Interviewer: What surface does this binder cover?

Designer: A helical face of a BAR domain-containing protein from Steinernema carpocapsae, largely hydrophobic and bordered by arginines and lysine. The structures are models, and every effect on binding is a computed estimate that no experiment has checked.

Interviewer: The target sequence is: MRSSAKRSVSLIFPLPSPRLPLQVICPLRAWITTDFARVNKEIQRLYFDRQEAQSVAPSPSSEMASMMRTKNQLKKEINRDRVNREFDRQTEVVTAEMRKMPTILARHAKIVKSYGEVLRAYHHNASSTFKVAGAQKI

The starting minibinder, 84 residues long, is: SDSDAKKLKVLKVALKIPGKGKAKLEKAAEEEDEEALEDAADSAEGVAKLIKKALDALEDGDDDDDDDEDEDEDDEEYLRRIVR

Computed backbone of the complex, before any changes:
Amino acid sequence: MRSSAKRSVSLIFPLPSPRLPLQVICPLRAWITTDFARVNKEIQRLYFDRQEAQSVAPSPSSEMASMMRTKNQLKKEINRDRVNREFDRQTEVVTAEMRKMPTILARHAKIVKSYGEVLRAYHHNASSTFKVAGAQKI
Amino acid sequence: SDSDAKKLKVLKVALKIPGKGKAKLEKAAEEEDEEALEDAADSAEGVAKLIKKALDALEDGDDDDDDDEDEDEDDEEYLRRIVR
């Protein structure tokens, strides 16, 4: 009886395409292999820039050298400024890319929510059909 | 600087959160469970809002408070704390 009812539901209200879950998953996976991976690489670059900035930051031994204001000290200050500017510039790049993430994630969430509504409507319609069919079937 | 360290941490954590949201969406779609799909979608929308607020706080934030040492704090708790 229950197995027969499941077959009847499938014949009357066919499930959404078997590929419908893939139609939800594939755009999400494409996002991972393109945008998410690209931004992750840019963040890895930002980690590198920060480590370089830390390596040129003043230290106790570097402070003794800087008190003399030598030509070498000036070169270190110029390089430190360059490295810090590079970190700031990369921060702006990563931030701009990250601002796209909320919109993309919300778009995928909407797609997933719409899929859930299709399933809910399917189950509701199937339940109503069995109610009517049961009352008429003898 | 400490400000640079905070910026990097916020960006790092903000990138990890969409990955978790994506995995939850993907799992819910594979399970075809209406409740799981709705829950995953609502969670992903919340994550999207949190990321946006965290990025806005980065632009406003020049607050060098030393509160980055909580190892028990998960990524979402961290972001919610810095956007308050």

What happens with binder mutations leucine 8 to tryptophan and glutamate 34 to aspartate?

Designer: Predicted binding is about the same. The binder shifts, and Trp8, in its first helix, keeps the target's Arg50 but loses Leu46 and Tyr47. Asp34, in its second helix, touches the target's Gly116 and Arg120 but loses a backbone hydrogen bond. Neither mutation is kept.

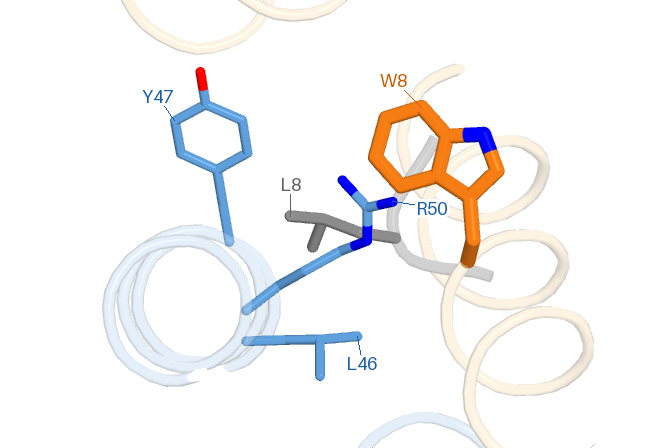
Leucine 8 to tryptophan beside Leu46, Tyr47 and Arg50, with the old side chain gray, the new orange and target residues blue. The close-ups each come from a single predicted structure, whose polar contacts are dashed; the text goes by what most predictions agree on, which may be fewer bonds.

Interviewer: And leucine 15 to isoleucine, glutamate 34 to lysine and alanine 41 to proline?

Designer: Predicted binding is far weaker, with no reliable placement of the binder. Originally, Leu15 nestles among the target's Phe36, Val39, Asn40, Ile43 and Met98. Isoleucine might fit poorly there, lysine might repel the target's Arg120, and proline might distort the second helix, but these effects cannot be separated.

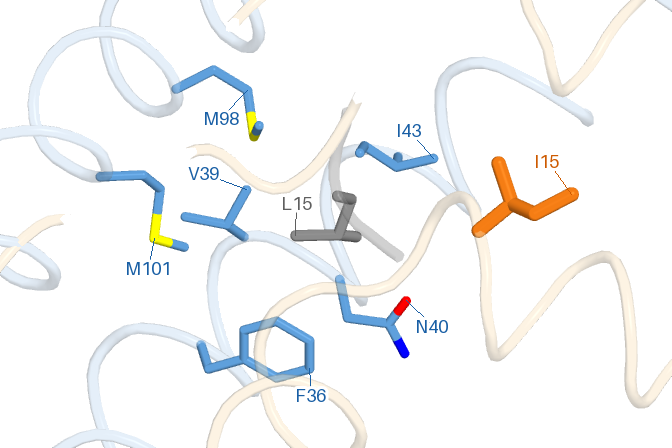
Leucine 15 to isoleucine, overlaid on the earlier pose, near target Phe36, Ile43 and Met98.

Interviewer: What about aspartate 56 to serine?

Designer: It is predicted to bind worse. Neutral serine gives up the salt bridge to the target's Arg99, and the binder's Leu55 loses its backbone hydrogen bond to that arginine, probably loosening this edge. Aspartate stays.

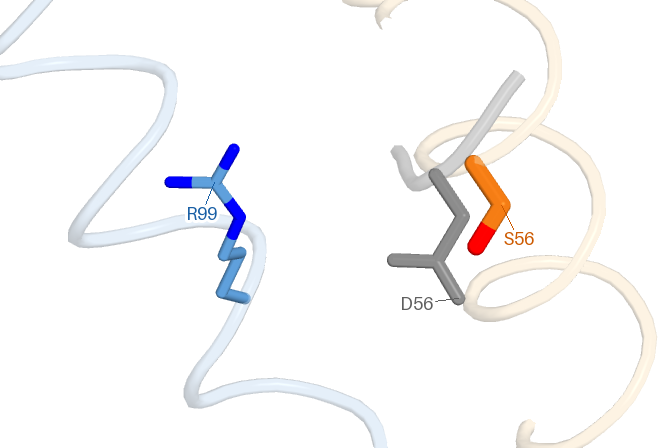
Aspartate 56 to serine, with target Arg99.

Interviewer: Proline 18 to alanine?

Designer: This design is predicted to bind better and becomes the parent sequence. Position 18 trades the target's Trp31 for Phe36, while binder Leu11 moves from target Val94 to Thr95 and Met98. Alanine restores a backbone hydrogen-bond donor, which may steady the first helix.

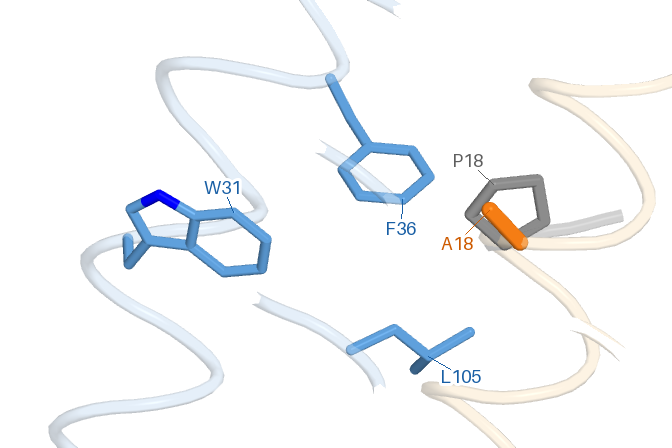
Proline 18 to alanine near target Trp31, Phe36 and Leu105.

Interviewer: How do serine 1 to tyrosine, lysine 22 to arginine and alanine 48 to tyrosine fare together?

Designer: They are predicted to bind far worse and are dropped. At the binder's tip, Tyr1 only grazes the target's Arg50, where serine makes hydrogen bonds. Yet Arg22 adds target Leu28 and Trp31, and Tyr48 adds Ala106, so the contacts don't readily explain so large a decline.

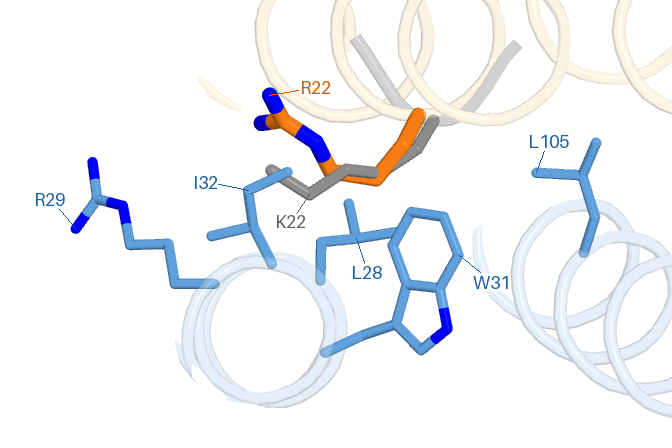
Lysine 22 to arginine near target Leu28, Trp31 and Ile32.

Interviewer: And alanine 14 to phenylalanine?

Designer: Predicted binding is weaker, so alanine remains. The ring rests against the target's Met98, which alanine scarcely reaches, but binder Leu11 loses target Thr95. The added bulk may disturb how the first helix sits.

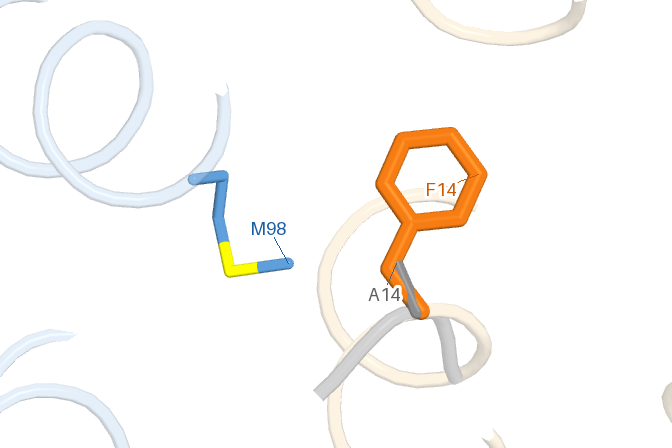
Alanine 14 to phenylalanine, with target Met98.

Interviewer: What of leucine 11 to isoleucine with alanine 48 to arginine?

Designer: The pair is predicted to bind far worse and is discarded. Ile11 keeps the target's Met98 and gains Val94 but loses Ile43 and Thr95. Arg48 adds target Ala106, while binder Ala44 and Val47 leave target Leu105. Poorer packing along both helices may be responsible, though neither mutation is isolated.

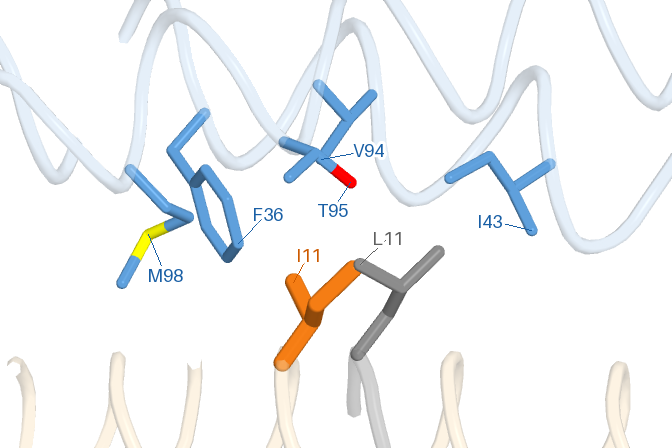
Leucine 11 to isoleucine near target Ile43, Val94, Thr95 and Met98.

Interviewer: Leucine 15 to tryptophan and lysine 22 to tyrosine?

Designer: Predicted binding is stronger, and both enter the parent sequence. Trp15 keeps leucine's partners. Where Lys22 touches just the target's Ile32, Tyr22 also reaches Leu28, Trp31, Leu105 and His108, hydrogen-bonding to the histidine. A ring with a polar tip plausibly suits this mostly nonpolar pocket, though tryptophan may contribute too.

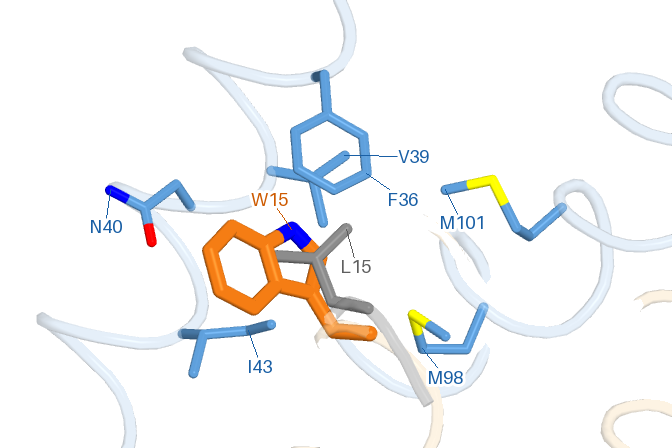
Leucine 15 to tryptophan among target Phe36, Val39, Asn40, Ile43 and Met98.

Interviewer: What does leucine 25 to methionine do?

Designer: It leaves predicted binding essentially unchanged. Both hydrophobic side chains meet the target's Leu28, His108, Ala109 and Val112, apparently filling the space similarly. Leucine stays.

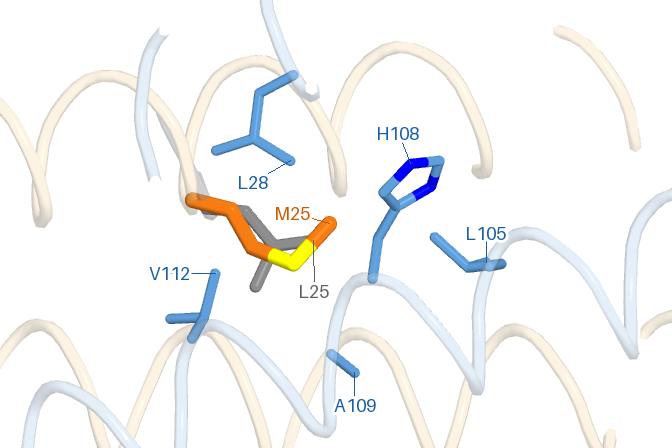
Leucine 25 to methionine beside target Leu28, His108, Ala109 and Val112.

Interviewer: How about leucine 11 to lysine, tryptophan 15 to leucine and glutamate 35 to aspartate?

Designer: This combination is predicted to bind better and becomes the parent sequence. Lys11 gives up the target's Val94 but stays against Met98 and hydrogen-bonds to Thr95. The restored Leu15 exchanges target Met98 for Trp31. Asp35 forms a salt bridge with target Arg120, where glutamate has no lasting contact. The new polar links may help, but credit belongs to the set.

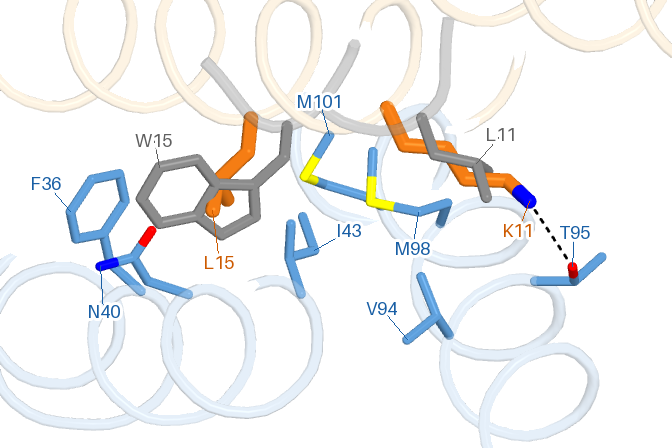
Tryptophan 15 to leucine and leucine 11 to lysine near target Phe36, Ile43, Thr95 and Met98.

Interviewer: Alanine 41 to serine with glutamate 59 to tyrosine?

Designer: Predicted binding holds level, so neither is adopted. Ser41 adds a hydrogen bond to the backbone of target Ala109, and Tyr59 adds one to target Thr95. These may merely replace bonds to water.

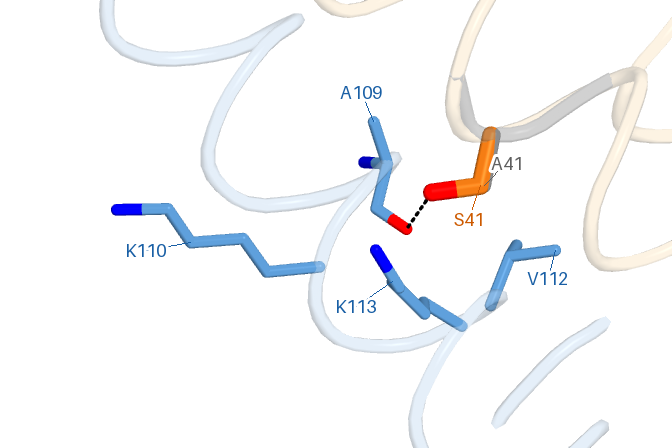
Alanine 41 to serine near target Ala109 and Lys113.

Interviewer: And glutamate 59 to arginine?

Designer: The design is predicted to bind about as well. Glutamate lies against the target's Arg99, and arginine brings a like charge close to it. This edge may be open enough to tolerate that. Glutamate stays.

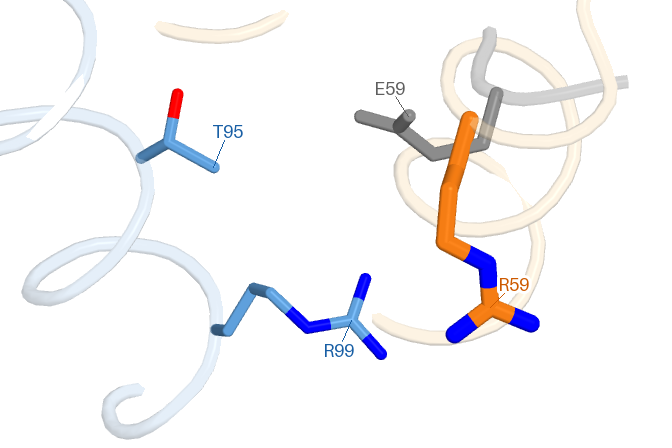
Glutamate 59 to arginine, with target Thr95 and Arg99.

Interviewer: Tyrosine 22 to methionine, glutamate 30 to aspartate and alanine 48 to lysine?

Designer: Predicted binding hardly moves, and the parent sequence stands. Met22 loses the hydrogen bond to target His108 and swaps Ile32 for Ile104, suggesting that nonpolar filling may suffice. Asp30 retains the salt bridge to target Arg29. Lys48 keeps alanine's partners, so a long side chain can fit there.

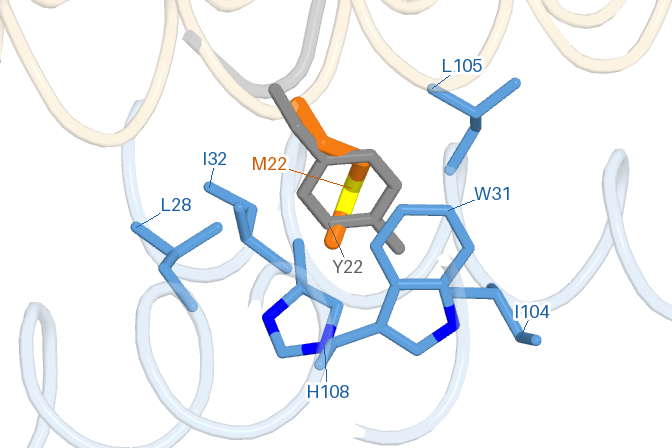
Tyrosine 22 to methionine among target Leu28, Trp31, Ile104, Leu105 and His108.

Interviewer: What about lysine 11 to alanine and glutamate 34 to serine?

Designer: Predicted binding is comparable, and neither carries forward. Ala11 loses the hydrogen bond to target Thr95 but touches Ile43 and Met98. Ser34 stays near target Arg120 without glutamate's hydrogen bonds to it and His123. Those bonds appear dispensable here.

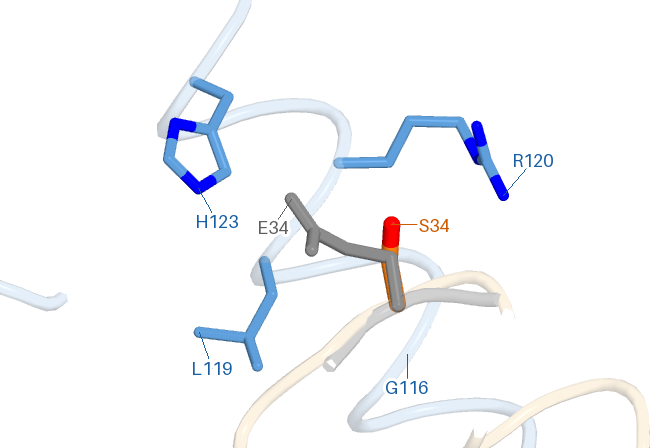
Glutamate 34 to serine near target Gly116, Arg120 and His123.

Interviewer: Aspartate 4 to glutamate and aspartate 56 to proline?

Designer: There is no clear change in predicted binding, so both aspartates stay. Glu4 still touches the target's Phe87. In this parent sequence Asp56 already lacks its salt bridge to target Arg99, which may explain why replacing it now costs little.

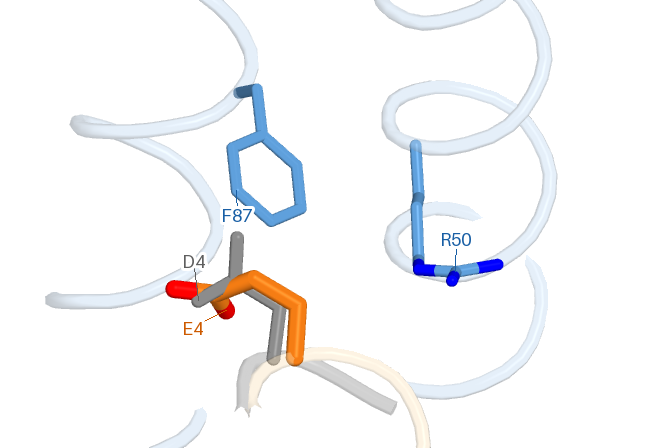
Aspartate 4 to glutamate, with target Arg50 and Phe87.

Interviewer: And leucine 37 to isoleucine?

Designer: It is predicted to bind much the same, and leucine is retained. Either isomer covers the target's Val112, Tyr115 and Gly116, so this patch seems indifferent to branching.

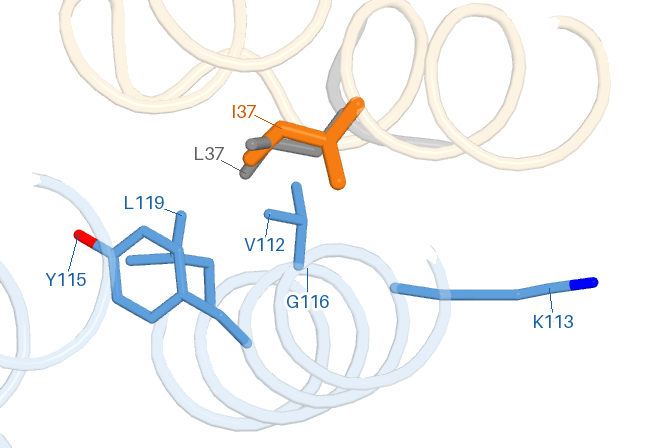
Leucine 37 to isoleucine beside target Val112, Tyr115 and Gly116.

Interviewer: Which design is best overall?

Designer: The one carrying lysine at 11, alanine at 18, tyrosine at 22 and aspartate at 35. It is predicted to bind far better than the start, with a confidently modeled interface.

Its sequence is: SDSDAKKLKVKKVALKIAGKGYAKLEKAAEEEDEDALEDAADSAEGVAKLIKKALDALEDGDDDDDDDEDEDEDDEEYLRRIVR

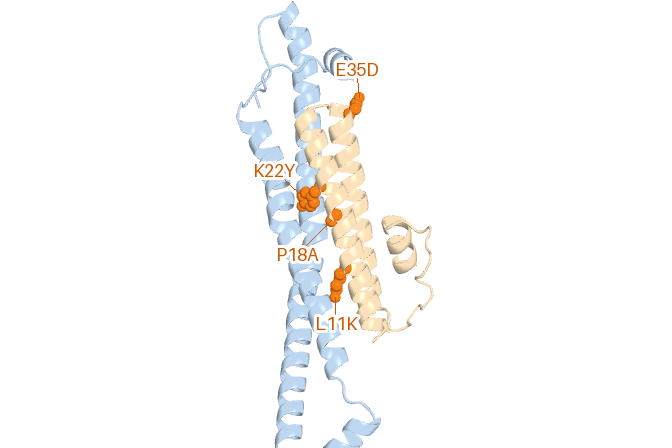
The final complex, target pale blue and binder pale orange, with side chains that differ from the start as orange spheres.

Interviewer: So what does this target want from a binder?

Designer: The predictions favor two helices presenting a hydrophobic core. That means binder Leu15 against target Phe36 and Ile43, helix-friendly alanine at 18, and tyrosine or perhaps methionine at 22 against target Leu28, Trp31 and His108. Medium nonpolar side chains at binder positions 25 and 37 cover target Val112, while Ile51 and Leu55 cover target Pro102 and Met98.

Around that core, they favor acids: binder positions 26 and 30 facing target Arg29, 35 and 38 facing Arg120, and 42 facing Lys113. Binder positions 34 and 59 look more forgiving. Avoid phenylalanine at 14 and breaking an existing salt bridge from 56 to target Arg99. Be wary of isoleucine at 11 or 15, proline at 41, and tyrosine or arginine at 48, though these appear only in combinations.